Designing an antibody Fv against formate dehydrogenase

Our target is a formate dehydrogenase from Gammaproteobacteria, and the sequence we work with may be just one domain of it. The site is mostly helical, with some adjoining loops, and mixes hydrophobic side chains with polar and basic ones.

Here is the target: MKVSESSVEHLVKMANQIVANVPAITPEARIENAAAHMKRFWTPVMTAKLKEHASHGAGELSPEAVRAVGLV

And here is our starting Fv: VH: QVQLQESGPGLVKPSETLSVTCTVSGGSVSSIFSMWGWIRQPPGKGLEWIGSIYGGEFADYNPSLKSRVTISVDTSKNQFSLKLSSVTAADTAVYYCARYADYNDDYDLDSSGPPILHWGQGTLVTVSS VL: DIQMTQSPSTLSASVGDSVTITCRASQSISDDLAWYQQKPGKAPKLLIYKASTLQSGVPSRFSGSGSGTEFTLTISSLQPDDFATYYCQQYDSRPFTFGQGTKLEIK

Structure prediction before any mutation:
Amino acid sequence: MKVSESSVEHLVKMANQIVANVPAITPEARIENAAAHMKRFWTPVMTAKLKEHASHGAGELSPEAVRAVGLV
Amino acid sequence: QVQLQESGPGLVKPSETLSVTCTVSGGSVSSIFSMWGWIRQPPGKGLEWIGSIYGGEFADYNPSLKSRVTISVDTSKNQFSLKLSSVTAADTAVYYCARYADYNDDYDLDSSGPPILHWGQGTLVTVSS
Amino acid sequence: DIQMTQSPSTLSASVGDSVTITCRASQSISDDLAWYQQKPGKAPKLLIYKASTLQSGVPSRFSGSGSGTEFTLTISSLQPDDFATYYCQQYDSRPFTFGQGTKLEIK
């Protein structure tokens, strides 16, 4: 399965929603739990693509999603 | 309630491509958190994970099958499909489609991955000349 | 790949007995283990996830335990409906792998 520009937009949306919806007691735990989710469900191709996108200025990633991506 | 229904040809000739489709009702195949899978079981034998597709777009495959397998989504029909190329008799099995648990199932996902929550009924595909 | 080894492969028991099925992982999978029940001609059904959490609608005579590499499924007070094949599955890392199965037969 390949990854296009629309796929990167989809990854951004997913990362933001994961951070917003993952259960957590504290904001720090939310970041960690979101990162753990991505490590478990996301393939290396997905992770690398989103990290590459984030290195060019993060775009539409929320601040929390940027932090979570940094832990993946 | 999410329901899964496999459909496929029943019989495939050696060296051809096996194709099975899973029709999803009660949920969306392209939902952002959803992971959908294919598992097979040769007659009288155990279960083998074939692969999964996540977020409607991102597939991952068992390395033992990776060179021959493709999982894809048809959002307009709310289906996901398995294609396995260059089949032999060893590919004869019951093929199950599956939905993994996600946040919508009241599962606690912060400390563990998803189990398979829903299985289709399975469809037998026989590889024979 | 993480190998999952179940024991025993076949288990004979009577209605009313308690039985234990063991599943061993070739490396730590934390508690990312599920148990499935499969009856002849049917799809597997989820019984237990996260090693010990009972799936909704599953009778309380089913229980699971373990973490790391050693896991057990215990079925107390066996009923006729419990005679089936049981599979463990790890979902800690890809490829997700199943044990070879344990067939529970009526004695």

We number residues sequentially along each chain, without a standard antibody scheme. Every structure and every change in binding is a computer prediction, and none has been measured.

At the outset, heavy-chain CDR-H2 makes most of the contacts. Its Tyr54 and Phe58 lie against a hydrophobic patch around the target's Met14 and Met46, while its Glu57 hydrogen-bonds to the target's Ser7 and His10. CDR-H1 covers the target's Gln17, Ile18 and Asn21, and CDR-H3 touches Pro23 and Phe41. Each trial mutates the best design so far, the incumbent, and is judged against it.

Trial 1. For this binder, heavy-chain F33T with Y54W is predicted to hinder binding. In the incumbent, Phe33 rests on the target's Ile18 and Asn21, while Tyr54 sits among Met14, Phe41, Trp42 and Met46 and hydrogen-bonds to His37. The variant has no reliable pose. Threonine offers less surface, and tryptophan adds bulk while giving up the hydroxyl, so either could be responsible.

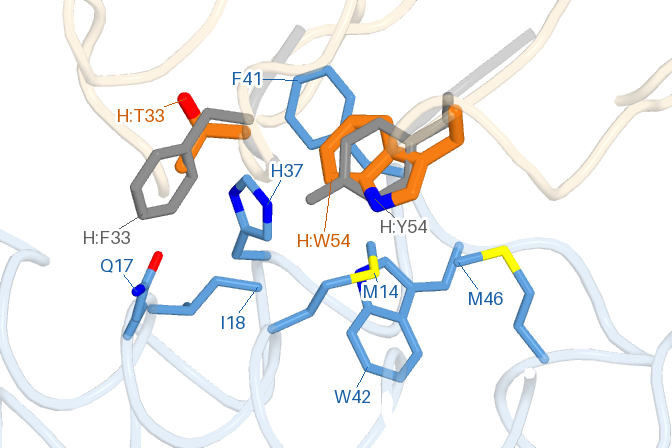
Heavy-chain Y54W and F33T, with old side chains gray, new ones orange, and target residues, including Met14, Ile18, His37 and Phe41, blue. Here and below, any dashes link polar atoms that lie close in one sampled model; the text counts only contacts that most of the models share.

Trial 2. If heavy-chain F58L is engineered into this binder, the target is expected to find it a looser partner. Phe58 spans the target's Ser7, Leu11, Met14 and Met46, and with leucine the complex cannot be modelled with confidence. Leucine is hydrophobic too, so we infer that this patch needs the reach or flat face of the ring.

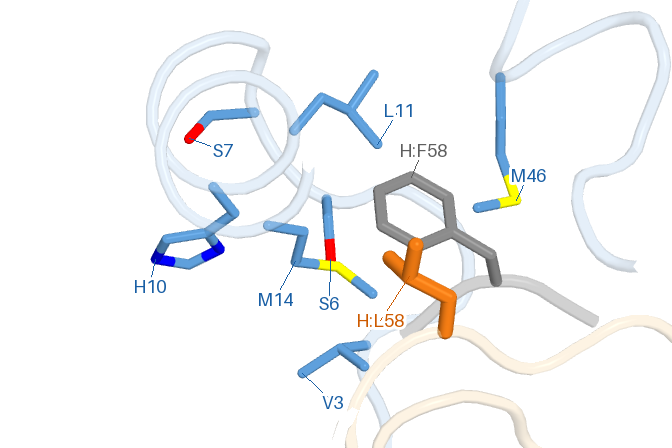
Heavy-chain F58L beside the target's Ser7, Leu11, Met14 and Met46.

Trial 3. The heavy-chain D60S variant is predicted to bind the target about as well. Asp60 leans on the target's Thr43, whereas serine touches Met1, and heavy-chain Ile32 picks up the target's Ile18. The negative charge seems dispensable, but nothing is gained overall, so we keep the incumbent.

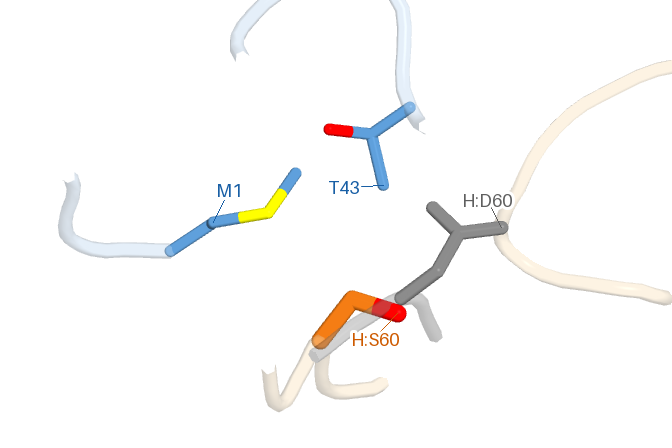
Heavy-chain D60S with the target's Met1 and Thr43.

Trial 4. Under heavy-chain D105Y and S112N, the modelled interface becomes stronger. Neither Asp105 nor Tyr105 has a lasting target contact, and Asn112 only grazes the target's Lys39 and Arg40, much as serine grazed Arg40. The gains appear elsewhere: heavy-chain Tyr107, Leu109 and Ile32 now meet the target's Ala36, Ala35 and Ile18, respectively. Perhaps CDR-H3 settles better against the helix, though we cannot credit either mutation alone. Both go forward in the new incumbent.

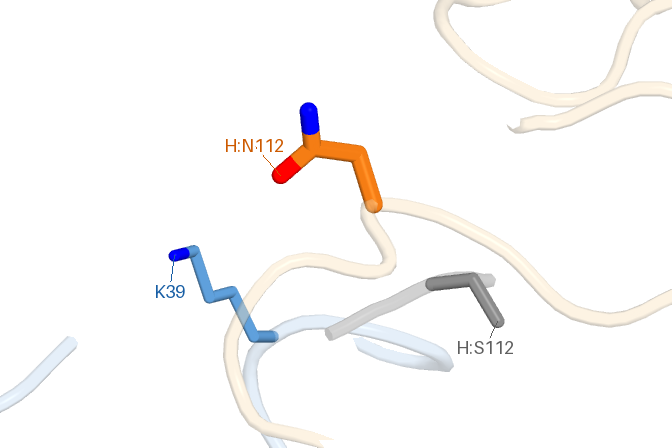
Heavy-chain S112N near the target's Lys39, with the old binder superimposed on the new pose.

Trial 5. For this binder, heavy-chain G113Y is predicted to hinder binding severely. Gly113 just brushes the target's Lys39 and Arg40, yet with tyrosine no dependable pose remains. There may be no room for a side chain, or the loop may need a backbone shape that glycine adopts most easily.

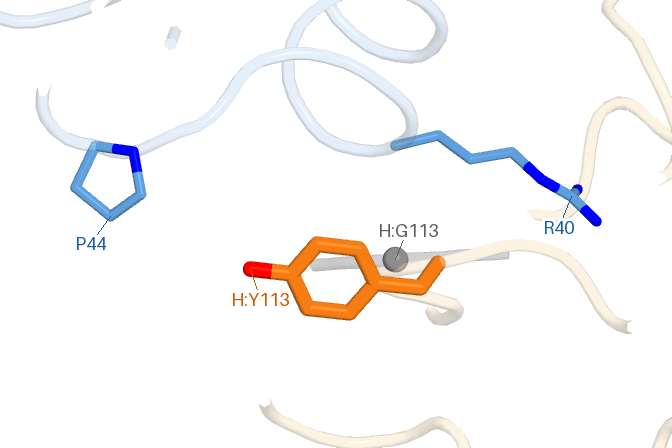
Heavy-chain G113Y near the target's Arg40 and Pro44.

Trial 6. If heavy-chain G113E and light-chain R94V go in together, the target is expected to find this binder a much looser partner. Glutamate might seem to suit the target's nearby Lys39 and Arg40, but the variant cannot be placed convincingly. It again gives up the glycine, and valine replaces an arginine that lies against the target's Thr43. We cannot divide the cost between them.

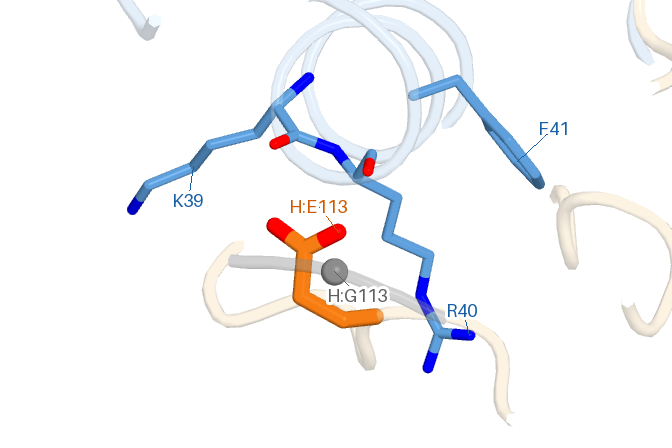
Heavy-chain G113E by the target's Lys39, Arg40 and Phe41, with the variant overlaid on the earlier pose.

Trial 7. The variant with heavy-chain S111E and light-chain R94F is predicted to bind far worse. In the incumbent, Ser111 sits against the target's Arg40 and Arg94 against its Thr43; the variant yields no trustworthy complex. Glutamate may be too long for the serine's place, or a rigid ring may be a poor substitute for flexible, polar arginine.

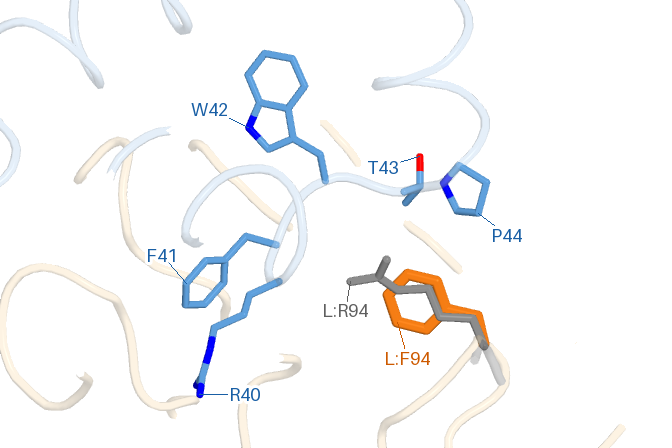
Light-chain R94F by the target's Arg40, Thr43 and Pro44, with the variant overlaid on the earlier pose.

Trial 8. Under heavy-chain F58D and Y103I, the computed interface becomes weaker. The pose moves: Asp58 leaves the target's Leu11 and Met14, hydrogen-bonds to Thr43 and touches Val45 and Met46. Position 103 trades the target's Pro23 for His37 and Phe41. Heavy-chain Gly55 and Glu57 find new contacts, but Tyr54 loses a hydrogen bond to the target's Trp42, and Met35 loses Phe41. The new interactions apparently do not repay the disturbed hydrophobic packing.

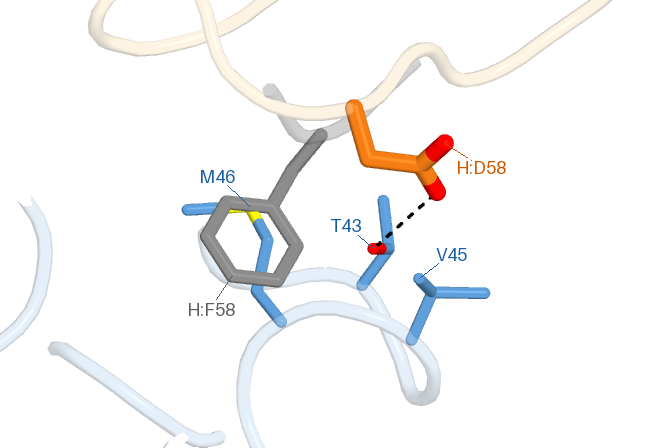
Heavy-chain F58D with the target's Thr43, Val45 and Met46, the old binder superimposed on the new pose.

Trial 9. For this binder, heavy-chain D60E with N104F hinders binding, according to the prediction. Glu60 keeps aspartate's contact with the target's Thr43, and Phe104 reaches Val22, Pro23 and His37, where asparagine had no regular partner. The contacts do not explain this result: a design can touch more of the target and still fare worse.

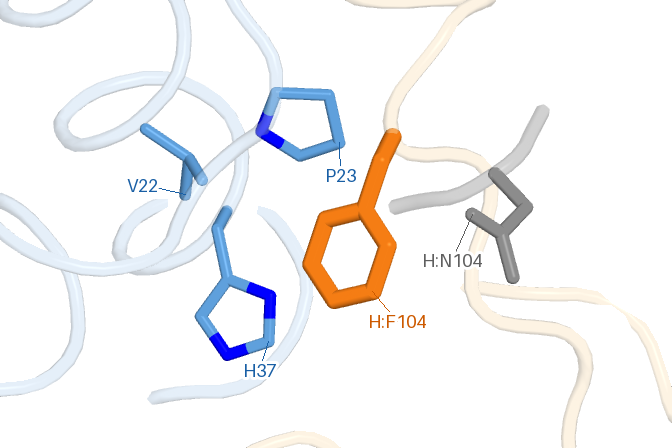
Heavy-chain N104F with the target's Val22, Pro23 and His37.

Trial 10. If heavy-chain F33S and F58V are introduced, the target should, by prediction, find the binder a far looser partner. In this incumbent, Phe33 covers the target's Ile18, Asn21, Val22 and His37, and Phe58 covers Leu11, Met14 and Met46. With both rings gone, the pose is uncertain. Such short side chains probably leave both patches poorly covered.

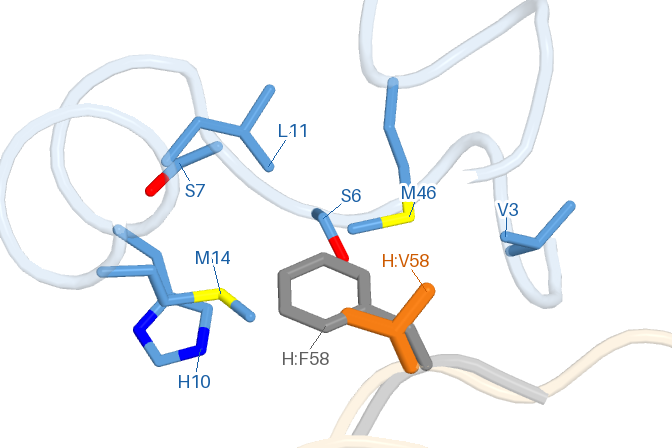
Heavy-chain F58V facing the target's Leu11, Met14 and Met46.

Trial 11. The heavy-chain F58Q and Y107Q variant binds worse in the model. Gln58 retains only the target's Met46, and Gln107 lets go of Ala36 and His37. As the binder shifts, heavy-chain Tyr105 reaches the target's Val22, but Leu109 loses Ala35 and a backbone hydrogen bond to Lys39. Polar glutamine seems a poor replacement for aromatic packing, though the two effects are entangled.

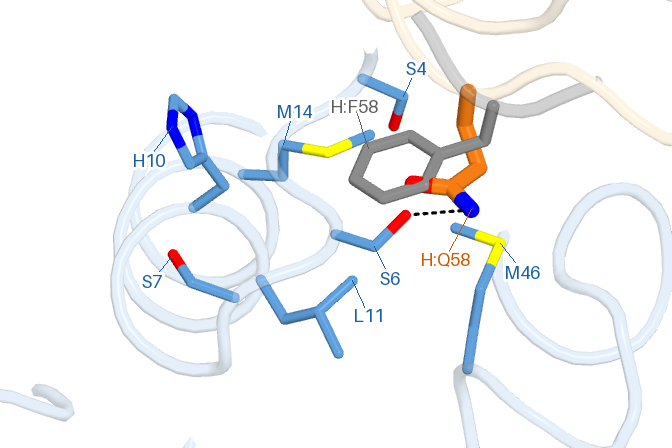
Heavy-chain F58Q with the target's Leu11, Met14 and Met46.

Trial 12. Under heavy-chain Y54W and S111T, the predicted interface becomes much weaker. Tyr54 here both fills its hydrophobic niche and hydrogen-bonds to the target's His37 and Trp42, while Ser111 adjoins Arg40. The variant has no credible pose. Tryptophan has now appeared in two poorer designs, suggesting that tyrosine's size and hydroxyl matter, but threonine's extra methyl could also contribute.

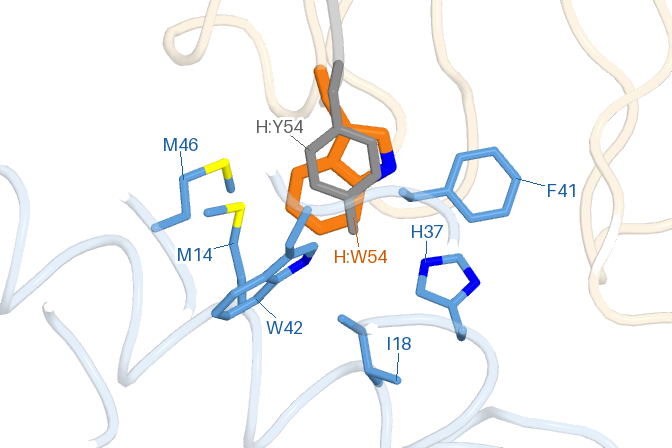
Heavy-chain Y54W among the target's Met14, His37, Phe41, Trp42 and Met46.

Trial 13. For this binder, heavy-chain P115E with light-chain R94L is expected to hinder binding. Position 115 has no persistent contact either way, and Leu94 drops arginine's contact with the target's Thr43. In the altered pose, light-chain Asp32 gains a salt bridge to the target's Arg40, but heavy-chain Asp60, Tyr107 and Leu109 lose Thr43, Ala36 and Ala35, respectively. Proline may brace the loop, or arginine may steady this edge.

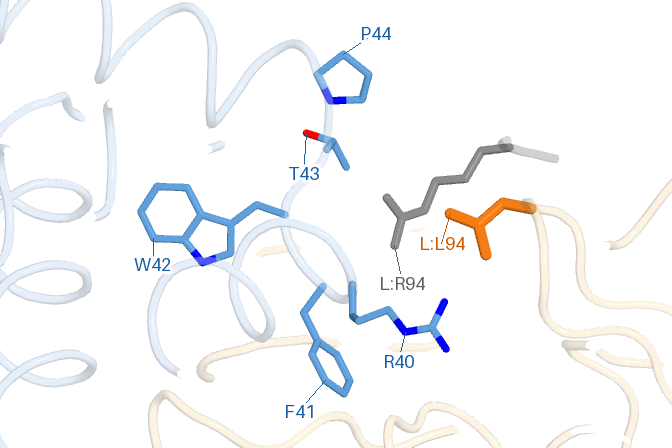
Light-chain R94L near the target's Arg40, Thr43 and Pro44.

Trial 14. If heavy-chain D106G is engineered into this binder, the target is predicted to find it a tighter partner. Asp106 scarcely reaches the target's Arg40, despite their opposite charges, whereas Gly106 hydrogen-bonds to it through the backbone. Glycine's freedom plausibly lets the main chain turn toward the arginine. This becomes our incumbent.

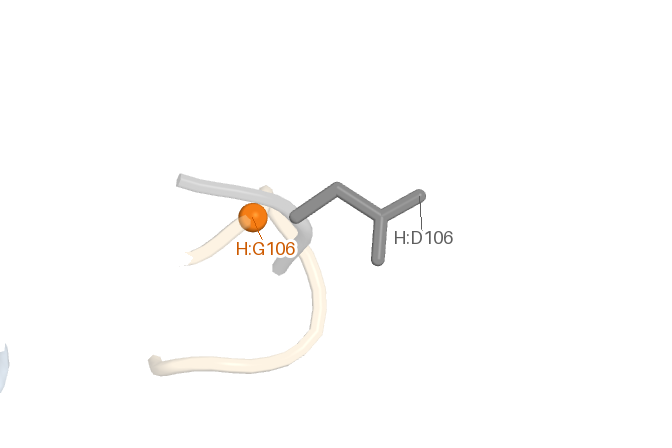
Heavy-chain D106G, with no target residue near enough to be drawn.

Trial 15. The heavy-chain F33W and S34T variant is predicted to bind far better. Trp33 meets the same target residues as phenylalanine, Ile18, Asn21, Val22 and His37, and its larger ring may cover them more fully. Thr34 lightly touches the target's Phe41, where serine had no stable contact. Heavy-chain Glu57 and Phe58 also regain the target's Ser7. We keep both mutations, without knowing their separate shares.

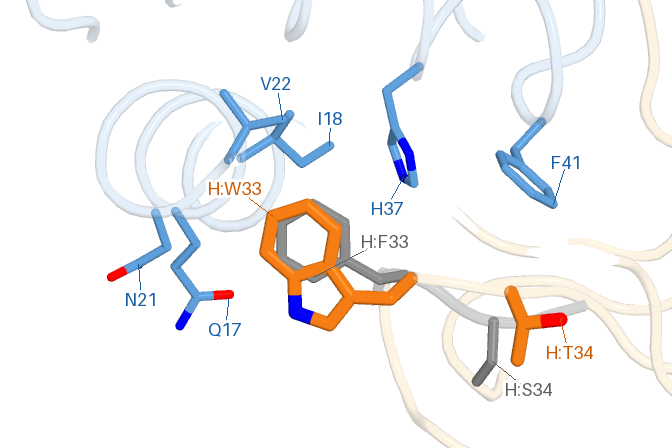
Heavy-chain F33W and S34T with the target's Ile18, Asn21, Val22, His37 and Phe41.

That incumbent is our best design overall, carrying heavy-chain F33W, S34T, D105Y, D106G and S112N. It has a confidently modelled interface and is predicted to bind far better than the start.

Here is its sequence: VH: QVQLQESGPGLVKPSETLSVTCTVSGGSVSSIWTMWGWIRQPPGKGLEWIGSIYGGEFADYNPSLKSRVTISVDTSKNQFSLKLSSVTAADTAVYYCARYADYNYGYDLDSNGPPILHWGQGTLVTVSS VL: DIQMTQSPSTLSASVGDSVTITCRASQSISDDLAWYQQKPGKAPKLLIYKASTLQSGVPSRFSGSGSGTEFTLTISSLQPDDFATYYCQQYDSRPFTFGQGTKLEIK

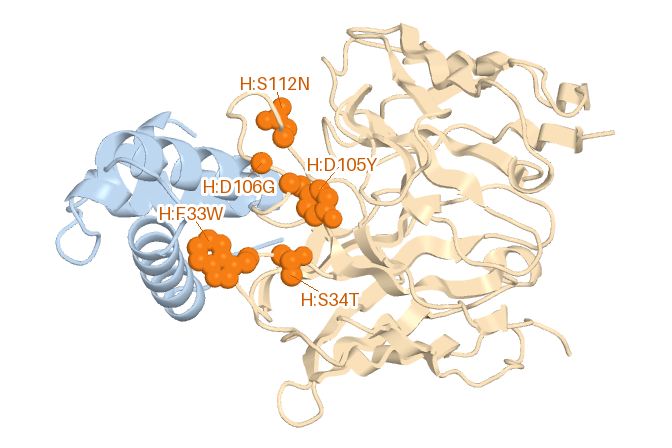
The final complex, with the target pale blue, the binder pale orange, and side chains that differ from the start as orange spheres.

So what does this target want? The predictions favor aromatic side chains at three heavy-chain positions: Trp33, alongside Thr34, over the target's Ile18 and Val22; Tyr54 against Met14 and Phe41, with hydrogen bonds to His37 and Trp42; and Phe58 across Leu11, Met14 and Met46. At the rim, heavy-chain Glu57 supplies hydrogen bonds to the target's Ser7 and His10.

In CDR-H3, they favor Tyr107 and Leu109 lying on the target's helix around Ala36, the Tyr105 and Asn112 pair, and small residues near the target's Arg40: Gly106, Ser111 and Gly113. They also favor retaining light-chain Arg94, which in the final model touches the target's Thr43 and hydrogen-bonds to the backbone of Arg40.

The clearest things to avoid, each tested alone, are shrinking heavy-chain Phe58 and putting bulk at Gly113. More tentatively, from paired mutations, the predictions disfavor small residues at heavy-chain 33, tryptophan at 54, hydrophobic replacements for light-chain Arg94, and glutamates at heavy-chain 111 or 113, however inviting the target's nearby positive charges look.